# Reading a minibinder's interface with an ATP synthase delta/epsilon domain

Target sequence: MAQEPNKNKFYTAVLPPSYKRHLAYSGYVKSLSSTNSEGNFDILPLHENFASIVNGPIVIVDEAGNKREIAVEKALVEASNNLVKVFVEF

Starting binder sequence: HRPLTKLEISLIRRFVEGLARLDAYYFGPIEVEPYDDAYDFYMKSAKELKKYIDSLKGEDRKIVERAVERILAEDFAQR

Backbone model:
Amino acid sequence: MAQEPNKNKFYTAVLPPSYKRHLAYSGYVKSLSSTNSEGNFDILPLHENFASIVNGPIVIVDEAGNKREIAVEKALVEASNNLVKVFVEF
Amino acid sequence: HRPLTKLEISLIRRFVEGLARLDAYYFGPIEVEPYDDAYDFYMKSAKELKKYIDSLKGEDRKIVERAVERILAEDFAQR
């Protein structure tokens, strides 16, 4: 599993509600965007460590450039080590 | 910004623990903890922290939310 960091993508996992054990999303993406108390933000590859409470939809752009919107009411976004985790039941 | 209260520190640290336990289930070299136990602890700690944050007004809410974000980011940097 260990590979060199990729400058063009990062792995994203969106954790599900408790009654669904499968990830709501998983895969490499080129960007992740959402909204926090400061406004809109983007997470790009090789990001610094970052954690944010978000209150808007998660928008990702996958490797093919397709946009995907994941509806969340309130969530925690956690970025580190070129991996972004979204905990949707915050 | 004002310093966090003992209660706020306790709530945040329990939430960070719950998040780390759930994280270990999905991404860790996994151990013994079943999903239901990790999820229950996470939900309890998250609900308590969220209830507290929701009771706060204006700047106090920002202070605590920022502290959650900062403490989580610092915790990841140490791993």

The target is an ATP synthase F1 complex delta/epsilon subunit N-terminal domain-containing protein from Candidatus Curtissbacteria. The site spans strands and adjoining loops, where hydrophobic Leu15, Ile53, Leu76, Phe87 and Phe90 lie alongside charged Arg21, Glu78 and Lys85. The binder is a 79-residue miniprotein with three helices.

All the structures and binding effects here come from computational prediction, and none from a laboratory measurement. Each candidate is built from and compared with the best design so far, called the reference.

## Helices along the target's strands

The first candidate carries F76M, in helix 3. As far as binding the target goes, the edit is predicted to be beneficial. Binder Phe76 lies against target Glu78 and Ser80, whereas methionine keeps Glu78 and leaves Ser80. Binder Tyr39 also loses its hydrogen bond to target Glu89. These losses do not explain the gain, though a flexible chain may fit here more easily than a ring. F76M is carried forward.

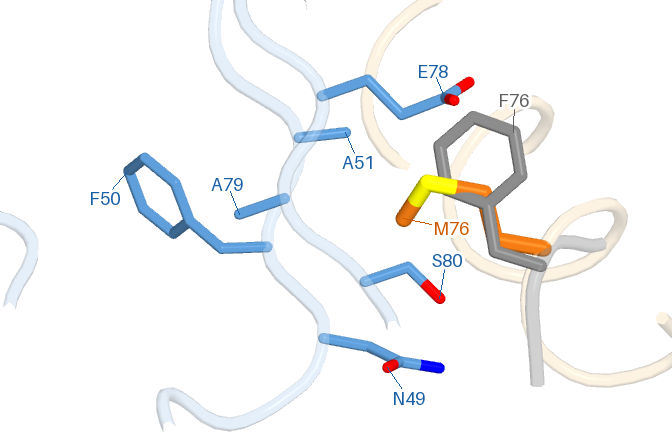
F76M, with the old side chain in gray, the new one in orange, and target residues including Phe50, Glu78 and Ser80 in blue. Here and below, any dashes link polar atoms that lie close in one sampled model; the description keeps to bonds found in a majority of the models.

Next, L19V in helix 1 comes with K50R in helix 2. Here the pair raises predicted binding. Valine meets target Leu76 and Phe87 just as leucine does, while arginine stays against target Phe90 and adds a hydrogen bond to its backbone. Binder Leu22, Tyr35 and Met76 also pick up target Phe87, Lys20 and Ala79, respectively. Either edit could be responsible, and both enter the reference.

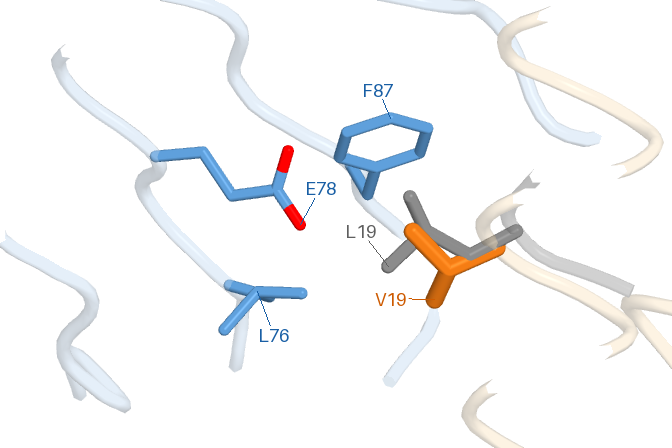
L19V beside target Leu76, Glu78 and Phe87.

For L72I, in helix 3, the computed call is: better. Leucine touches target Leu76, and isoleucine extends that contact to Ala51 and Glu78. Branching closer to the backbone seems to suit this patch, even though binder Val19 loses target Leu76 and binder Met76 loses target Asn49. The edit is kept.

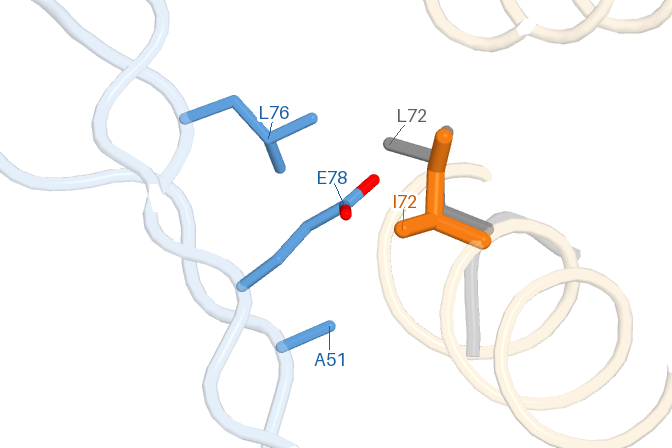
L72I with target Ala51, Leu76 and Glu78.

Under E65K, also in helix 3, the modelled affinity barely moves. Both side chains rest on target Ile53, but a salt bridge to target Lys74 gives way to neighboring positive charges. The bridge may be worth little, or new contacts elsewhere, such as binder Tyr26 on target Pro16, may compensate. The reference keeps Glu65.

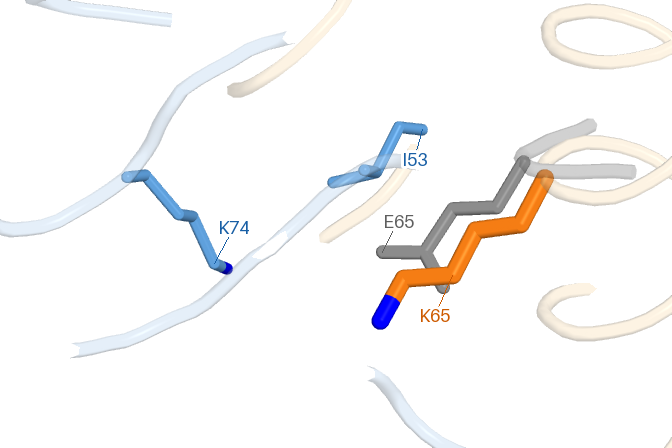
E65K next to target Ile53 and Lys74.

The next candidate combines R50V in helix 2 with E69F in helix 3. For binding, the combination is predicted to be severely detrimental. Binder Val50 still reaches target Phe90 and adds Lys74. Binder Phe69 stays on target Ala51 and Ser52, but loses both the packing and the backbone hydrogen bond that glutamate makes with Ile53. Binder Glu65 also leaves target Ile53 and Lys74, and binder Leu49 leaves target Phe90. A phenyl ring cannot replace that hydrogen bond, a plausible cause that the pairing leaves unproven. Neither edit is kept.

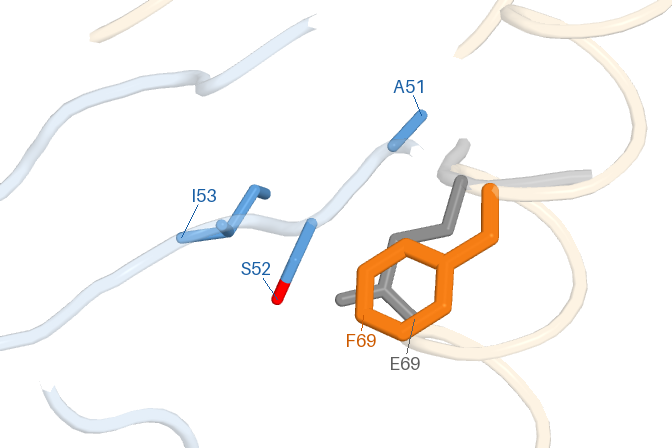
E69F against target Ala51, Ser52 and Ile53.

## Around target Lys85 and the Ser18 loop

D23F in helix 1 is paired with I72V in helix 3. Here the edits keep predicted binding about steady. Binder position 23 gives up its salt bridge to target Lys85, escapes the like charge of target Glu78, and lays a ring against target Leu83 and Lys85. The smaller binder Val72 holds target Leu76 but no longer reaches Ala51 or Glu78. A gain may be cancelling a loss, or both effects may be small. The reference stands.

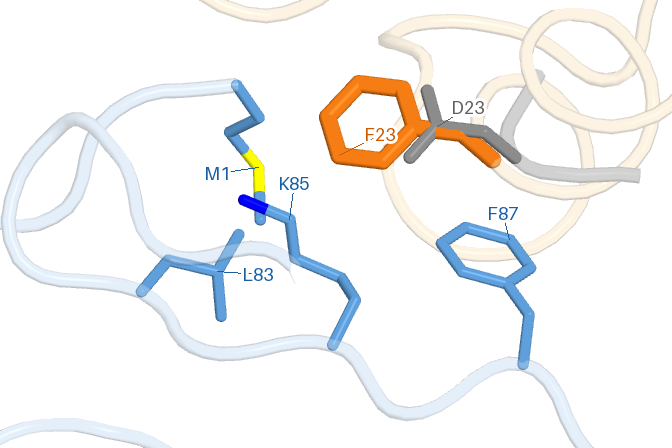
D23F near target Met1, Leu83, Lys85 and Phe87.

H1Q and E31P, both in binder loops, come with Y39S in helix 2, and the predicted call is: better. Neither loop position has a lasting target contact before or after, and serine gives up the tyrosine's contact with target Ser18. The new contacts are in helix 1, where binder Val19, Tyr25 and Tyr26 gain target Leu76, Arg21 and Pro16, respectively. Proline might stiffen its loop, or serine might let the helices settle, but no single edit can be credited. All three are carried forward.

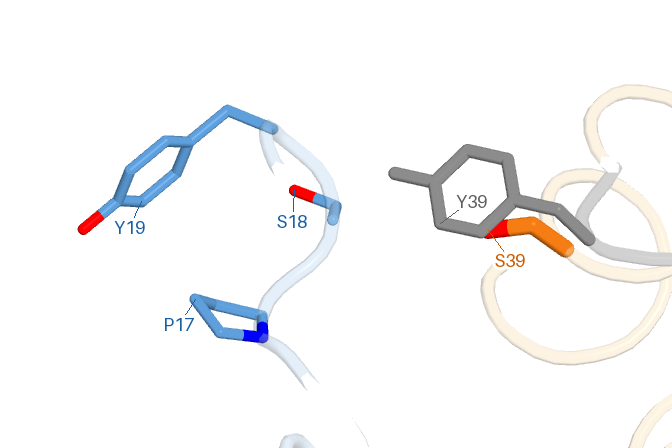
Y39S by target Pro17, Ser18 and Tyr19.

Under F27E in helix 1 and Y42M in helix 2, the expected affinity moves sharply downward. Binder Phe27 covers target Ala13, Leu15 and Lys85. Glutamate instead touches target Leu83 and forms a salt bridge with Lys85, leaving Ala13 and Leu15 and bringing negative charge near Glu78. Binder Met42 keeps target Phe87 and adds Tyr19, but lacks the tyrosine's hydrogen bonds to the backbone of Phe87 and Val88. Lost hydrophobic cover and lost hydrogen bonds may both contribute, and the pair is dropped.

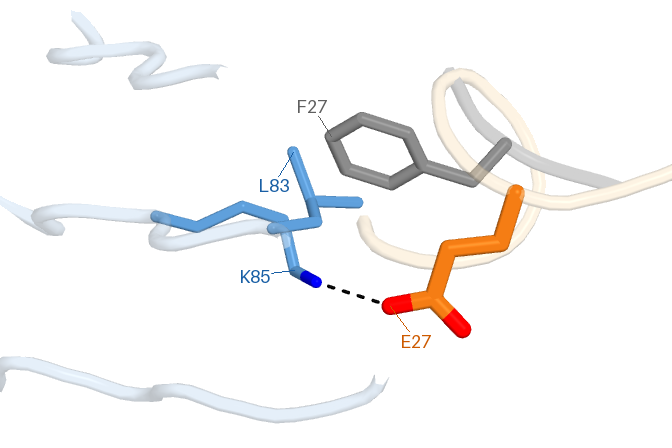
F27E with target Leu83 and Lys85, the old binder laid onto the new pose.

## The target's C-terminal stretch

A46W sits in helix 2. As far as binding goes, it is predicted to be detrimental. Alanine tucks against target Phe90, whereas tryptophan spreads over target Lys74 to Leu76 and Phe87 to Glu89. It loses Phe90 itself, as do binder Phe15 and Leu49. The bulky ring probably disrupts existing packing, so its wider reach brings no benefit. Ala46 stays in the reference.

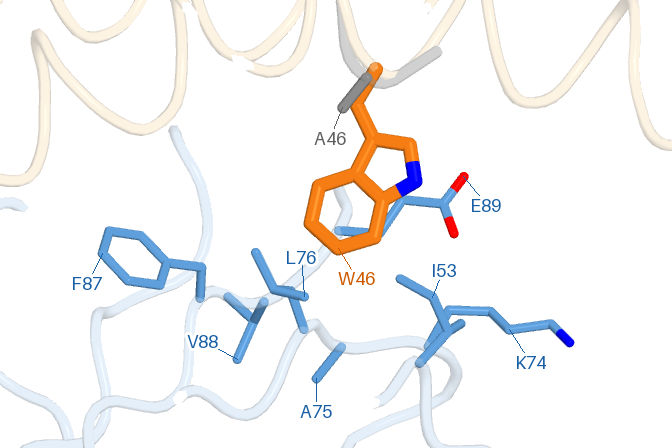
A46W among target Lys74, Leu76, Phe87 and Glu89.

M76H returns to helix 3. Here the edit lowers modelled binding. Methionine in the current reference lies on target Phe50 and Glu78. Histidine keeps Glu78 and hydrogen bonds to target Ser80, but leaves Phe50. Both rings tried at this position contact Ser80 and both trail methionine, which suggests a preference for a flexible, nonpolar chain. The reference retains Met76.

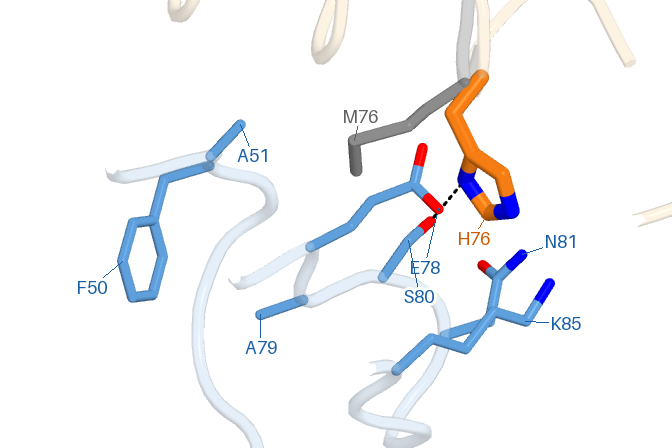
M76H with target residues including Phe50, Glu78 and Ser80.

For F15I in helix 1 with M43N and R50L in helix 2, the computed call is: no real difference. Binder Ile15 keeps target Phe90 but loses Leu76. Binder Asn43 only grazes target Ser18 and Glu89, where methionine rests against them, and binder position 50 trades target Phe90 for Lys74. The thinner contacts do not explain the level result, though these positions may simply be tolerant. The reference is unchanged.

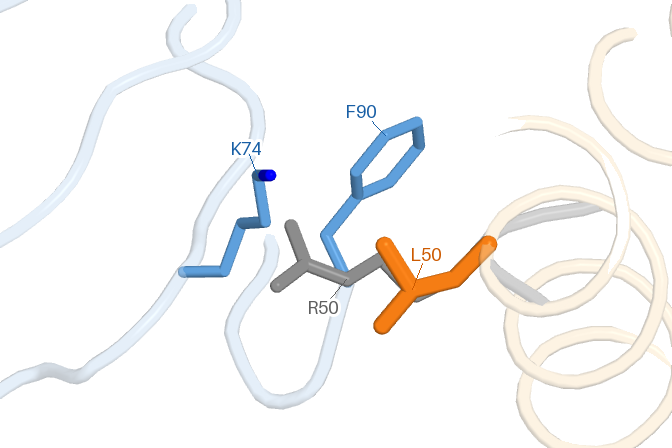
R50L near target Lys74 and Phe90.

## Helix 1 against target Leu15

Under D23N and Y26N, both in helix 1, the predicted affinity falls steeply. Binder Asn23 replaces the salt bridge to target Lys85 with a hydrogen bond. Binder Tyr26 spans target Leu15, Pro16, Arg21 and Leu23 and hydrogen bonds to the Arg21 backbone, while asparagine reaches only Leu15. Losing the ring is the likelier cause, since the earlier D23F candidate gives up the same bridge at no net cost, but neither edit is isolated. Both are set aside.

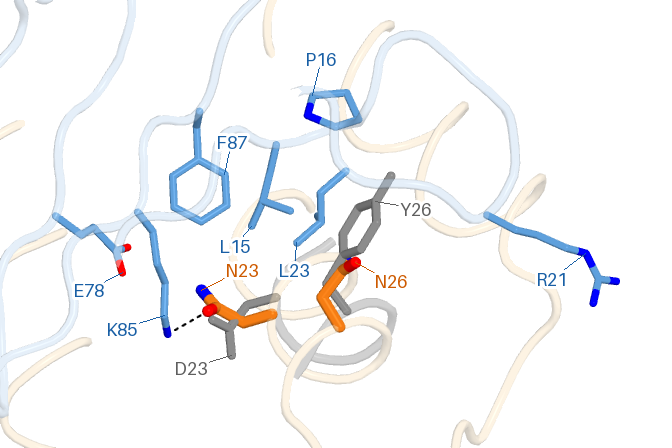
Y26N and D23N with target residues including Leu15, Pro16, Arg21 and Lys85.

D23W is tried alone, and for target binding it is computed to be detrimental. Tryptophan exchanges the salt bridge for packing on target Ala13, Leu15, Leu83, Lys85 and Phe87. Meanwhile, binder Phe27 loses target Leu15 and binder Tyr25 loses target Arg21. Since phenylalanine appears tolerable here, at least alongside I72V, the larger ring may be crowding its neighbors. The reference keeps Asp23.

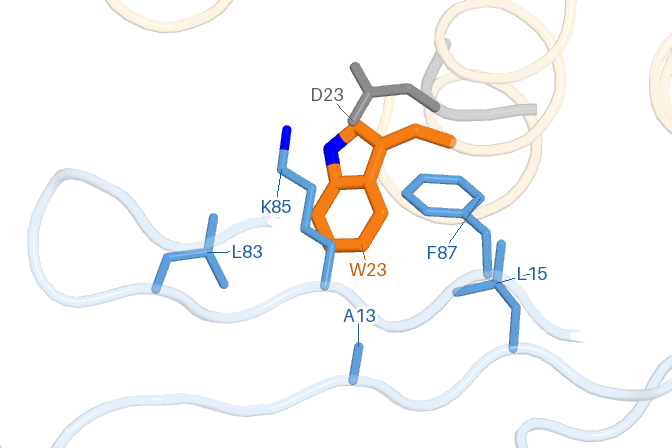
D23W among target Ala13, Leu15, Leu83, Lys85 and Phe87.

## Along helices 2 and 3

Y35V in helix 2 comes with I72Y in helix 3. Here the pair lowers expected binding. Binder Tyr35 leans on target Arg21 and hydrogen bonds to the Lys20 backbone, whereas valine merely brushes target Tyr19. Binder Tyr72 keeps isoleucine's partners and adds a hydrogen bond to target Glu78, but binder Leu22 loses target Leu15 and Phe87. Either the lost loop contact or the added bulk could be responsible, and neither edit is kept.

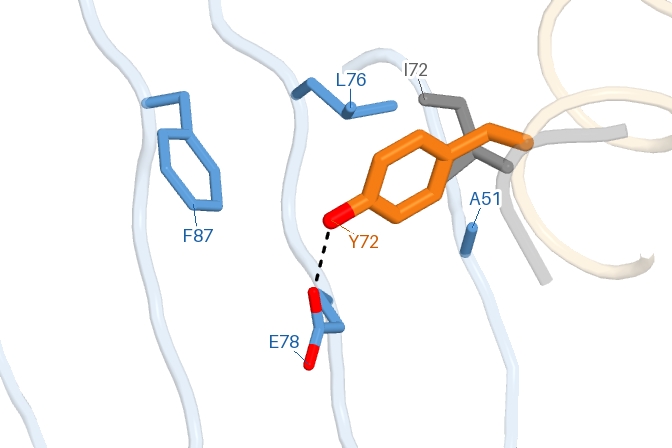
I72Y beside target Ala51, Leu76, Glu78 and Phe87.

For I71Y, in helix 3, the predicted call is: essentially no difference. Neither side chain stays in contact with the target, which probably explains the indifference. The reference retains Ile71.

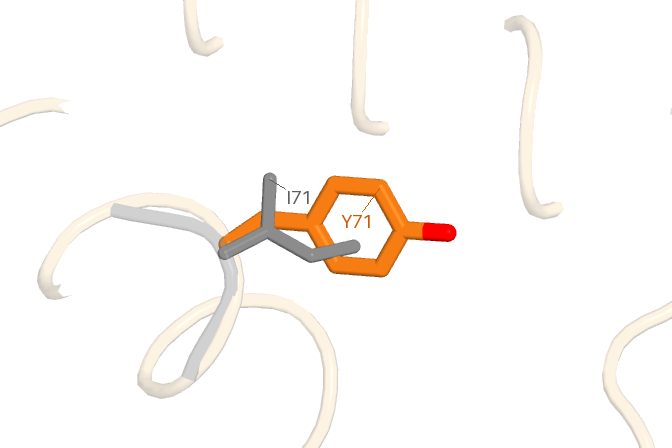
I71Y, with no target residue near enough to draw.

Under Y42I, in helix 2, the modelled affinity moves downward. Tyrosine sits on target Phe87 and hydrogen bonds to the backbone of Phe87 and Val88, while isoleucine hardly reaches target Phe87 and Glu89. New hydrogen bonds from binder Tyr35 and Ser39 to the target Ser18 backbone do not make up the difference. This single edit suggests that the tyrosine's reach and hydroxyl matter, consistent with the candidate containing Y42M. Tyr42 stays.

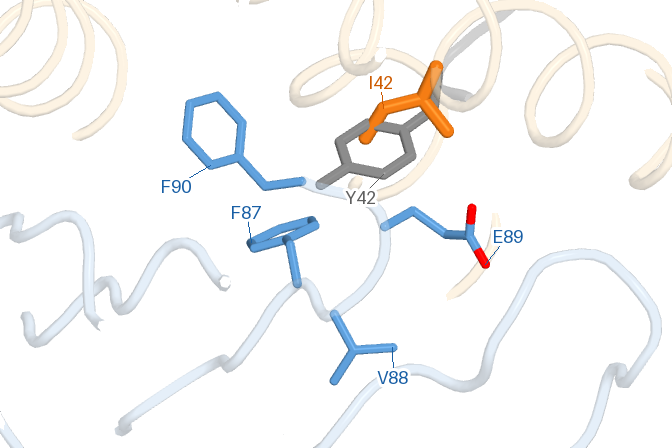
Y42I alongside target Phe87, Val88, Glu89 and Phe90.

A38V is also in helix 2. As far as binding the target goes, it is predicted to be neutral. Neither alanine nor valine holds a target contact, so the extra bulk seems to leave the interface alone. The edit is not adopted.

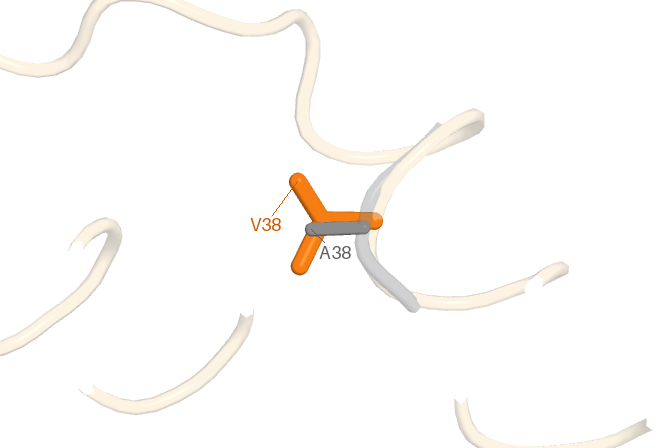
A38V, with no target residue within drawing distance.

## The whole interface

The best design combines F76M, L19V, K50R, L72I, H1Q, E31P and Y39S. It is predicted to bind far better than the start, and its interface is modelled with confidence.

Final binder sequence: QRPLTKLEISLIRRFVEGVARLDAYYFGPIPVEPYDDASDFYMKSAKELRKYIDSLKGEDRKIVERAVERIIAEDMAQR

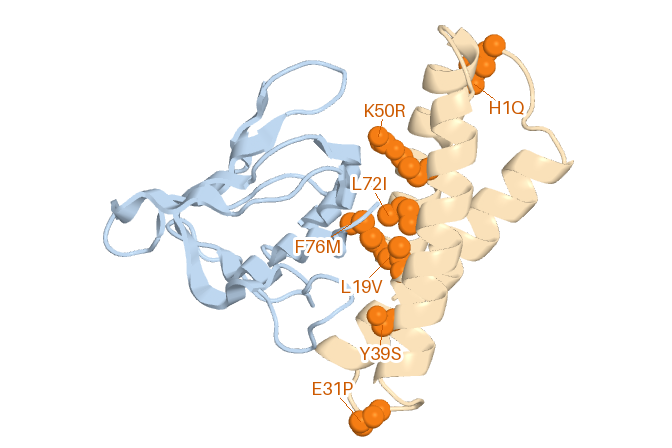
The final complex, with the target in pale blue, the binder in pale orange, and side chains that differ from the start as orange spheres.

The predictions favor hydrophobic cover combined with hydrogen bonds to the target's backbone. The clearest case is binder Tyr42, against target Phe87 and Val88. Paired edits suggest similar roles for binder Tyr26 and Tyr35 on the target's Arg21 loop and binder Glu69 at target Ile53, with binder Phe27 covering target Ala13 and Leu15. Along helix 3, the preferred side chains are a branched isoleucine at 72 and a flexible methionine at 76. In helix 2, a small alanine at 46 suits target Phe90.

Binder positions 38, 65 and 71 accept the replacements tried, as do 15, 43 and 50 when changed together. The predictions argue against tryptophan at binder positions 23 and 46, rings at 76, and removing side chains that hydrogen bond to the target's backbone at 26, 35, 42 and 69. On this modelled surface, a new contact tends not to pay if it displaces the packing already around target Leu15, Phe87 and Phe90.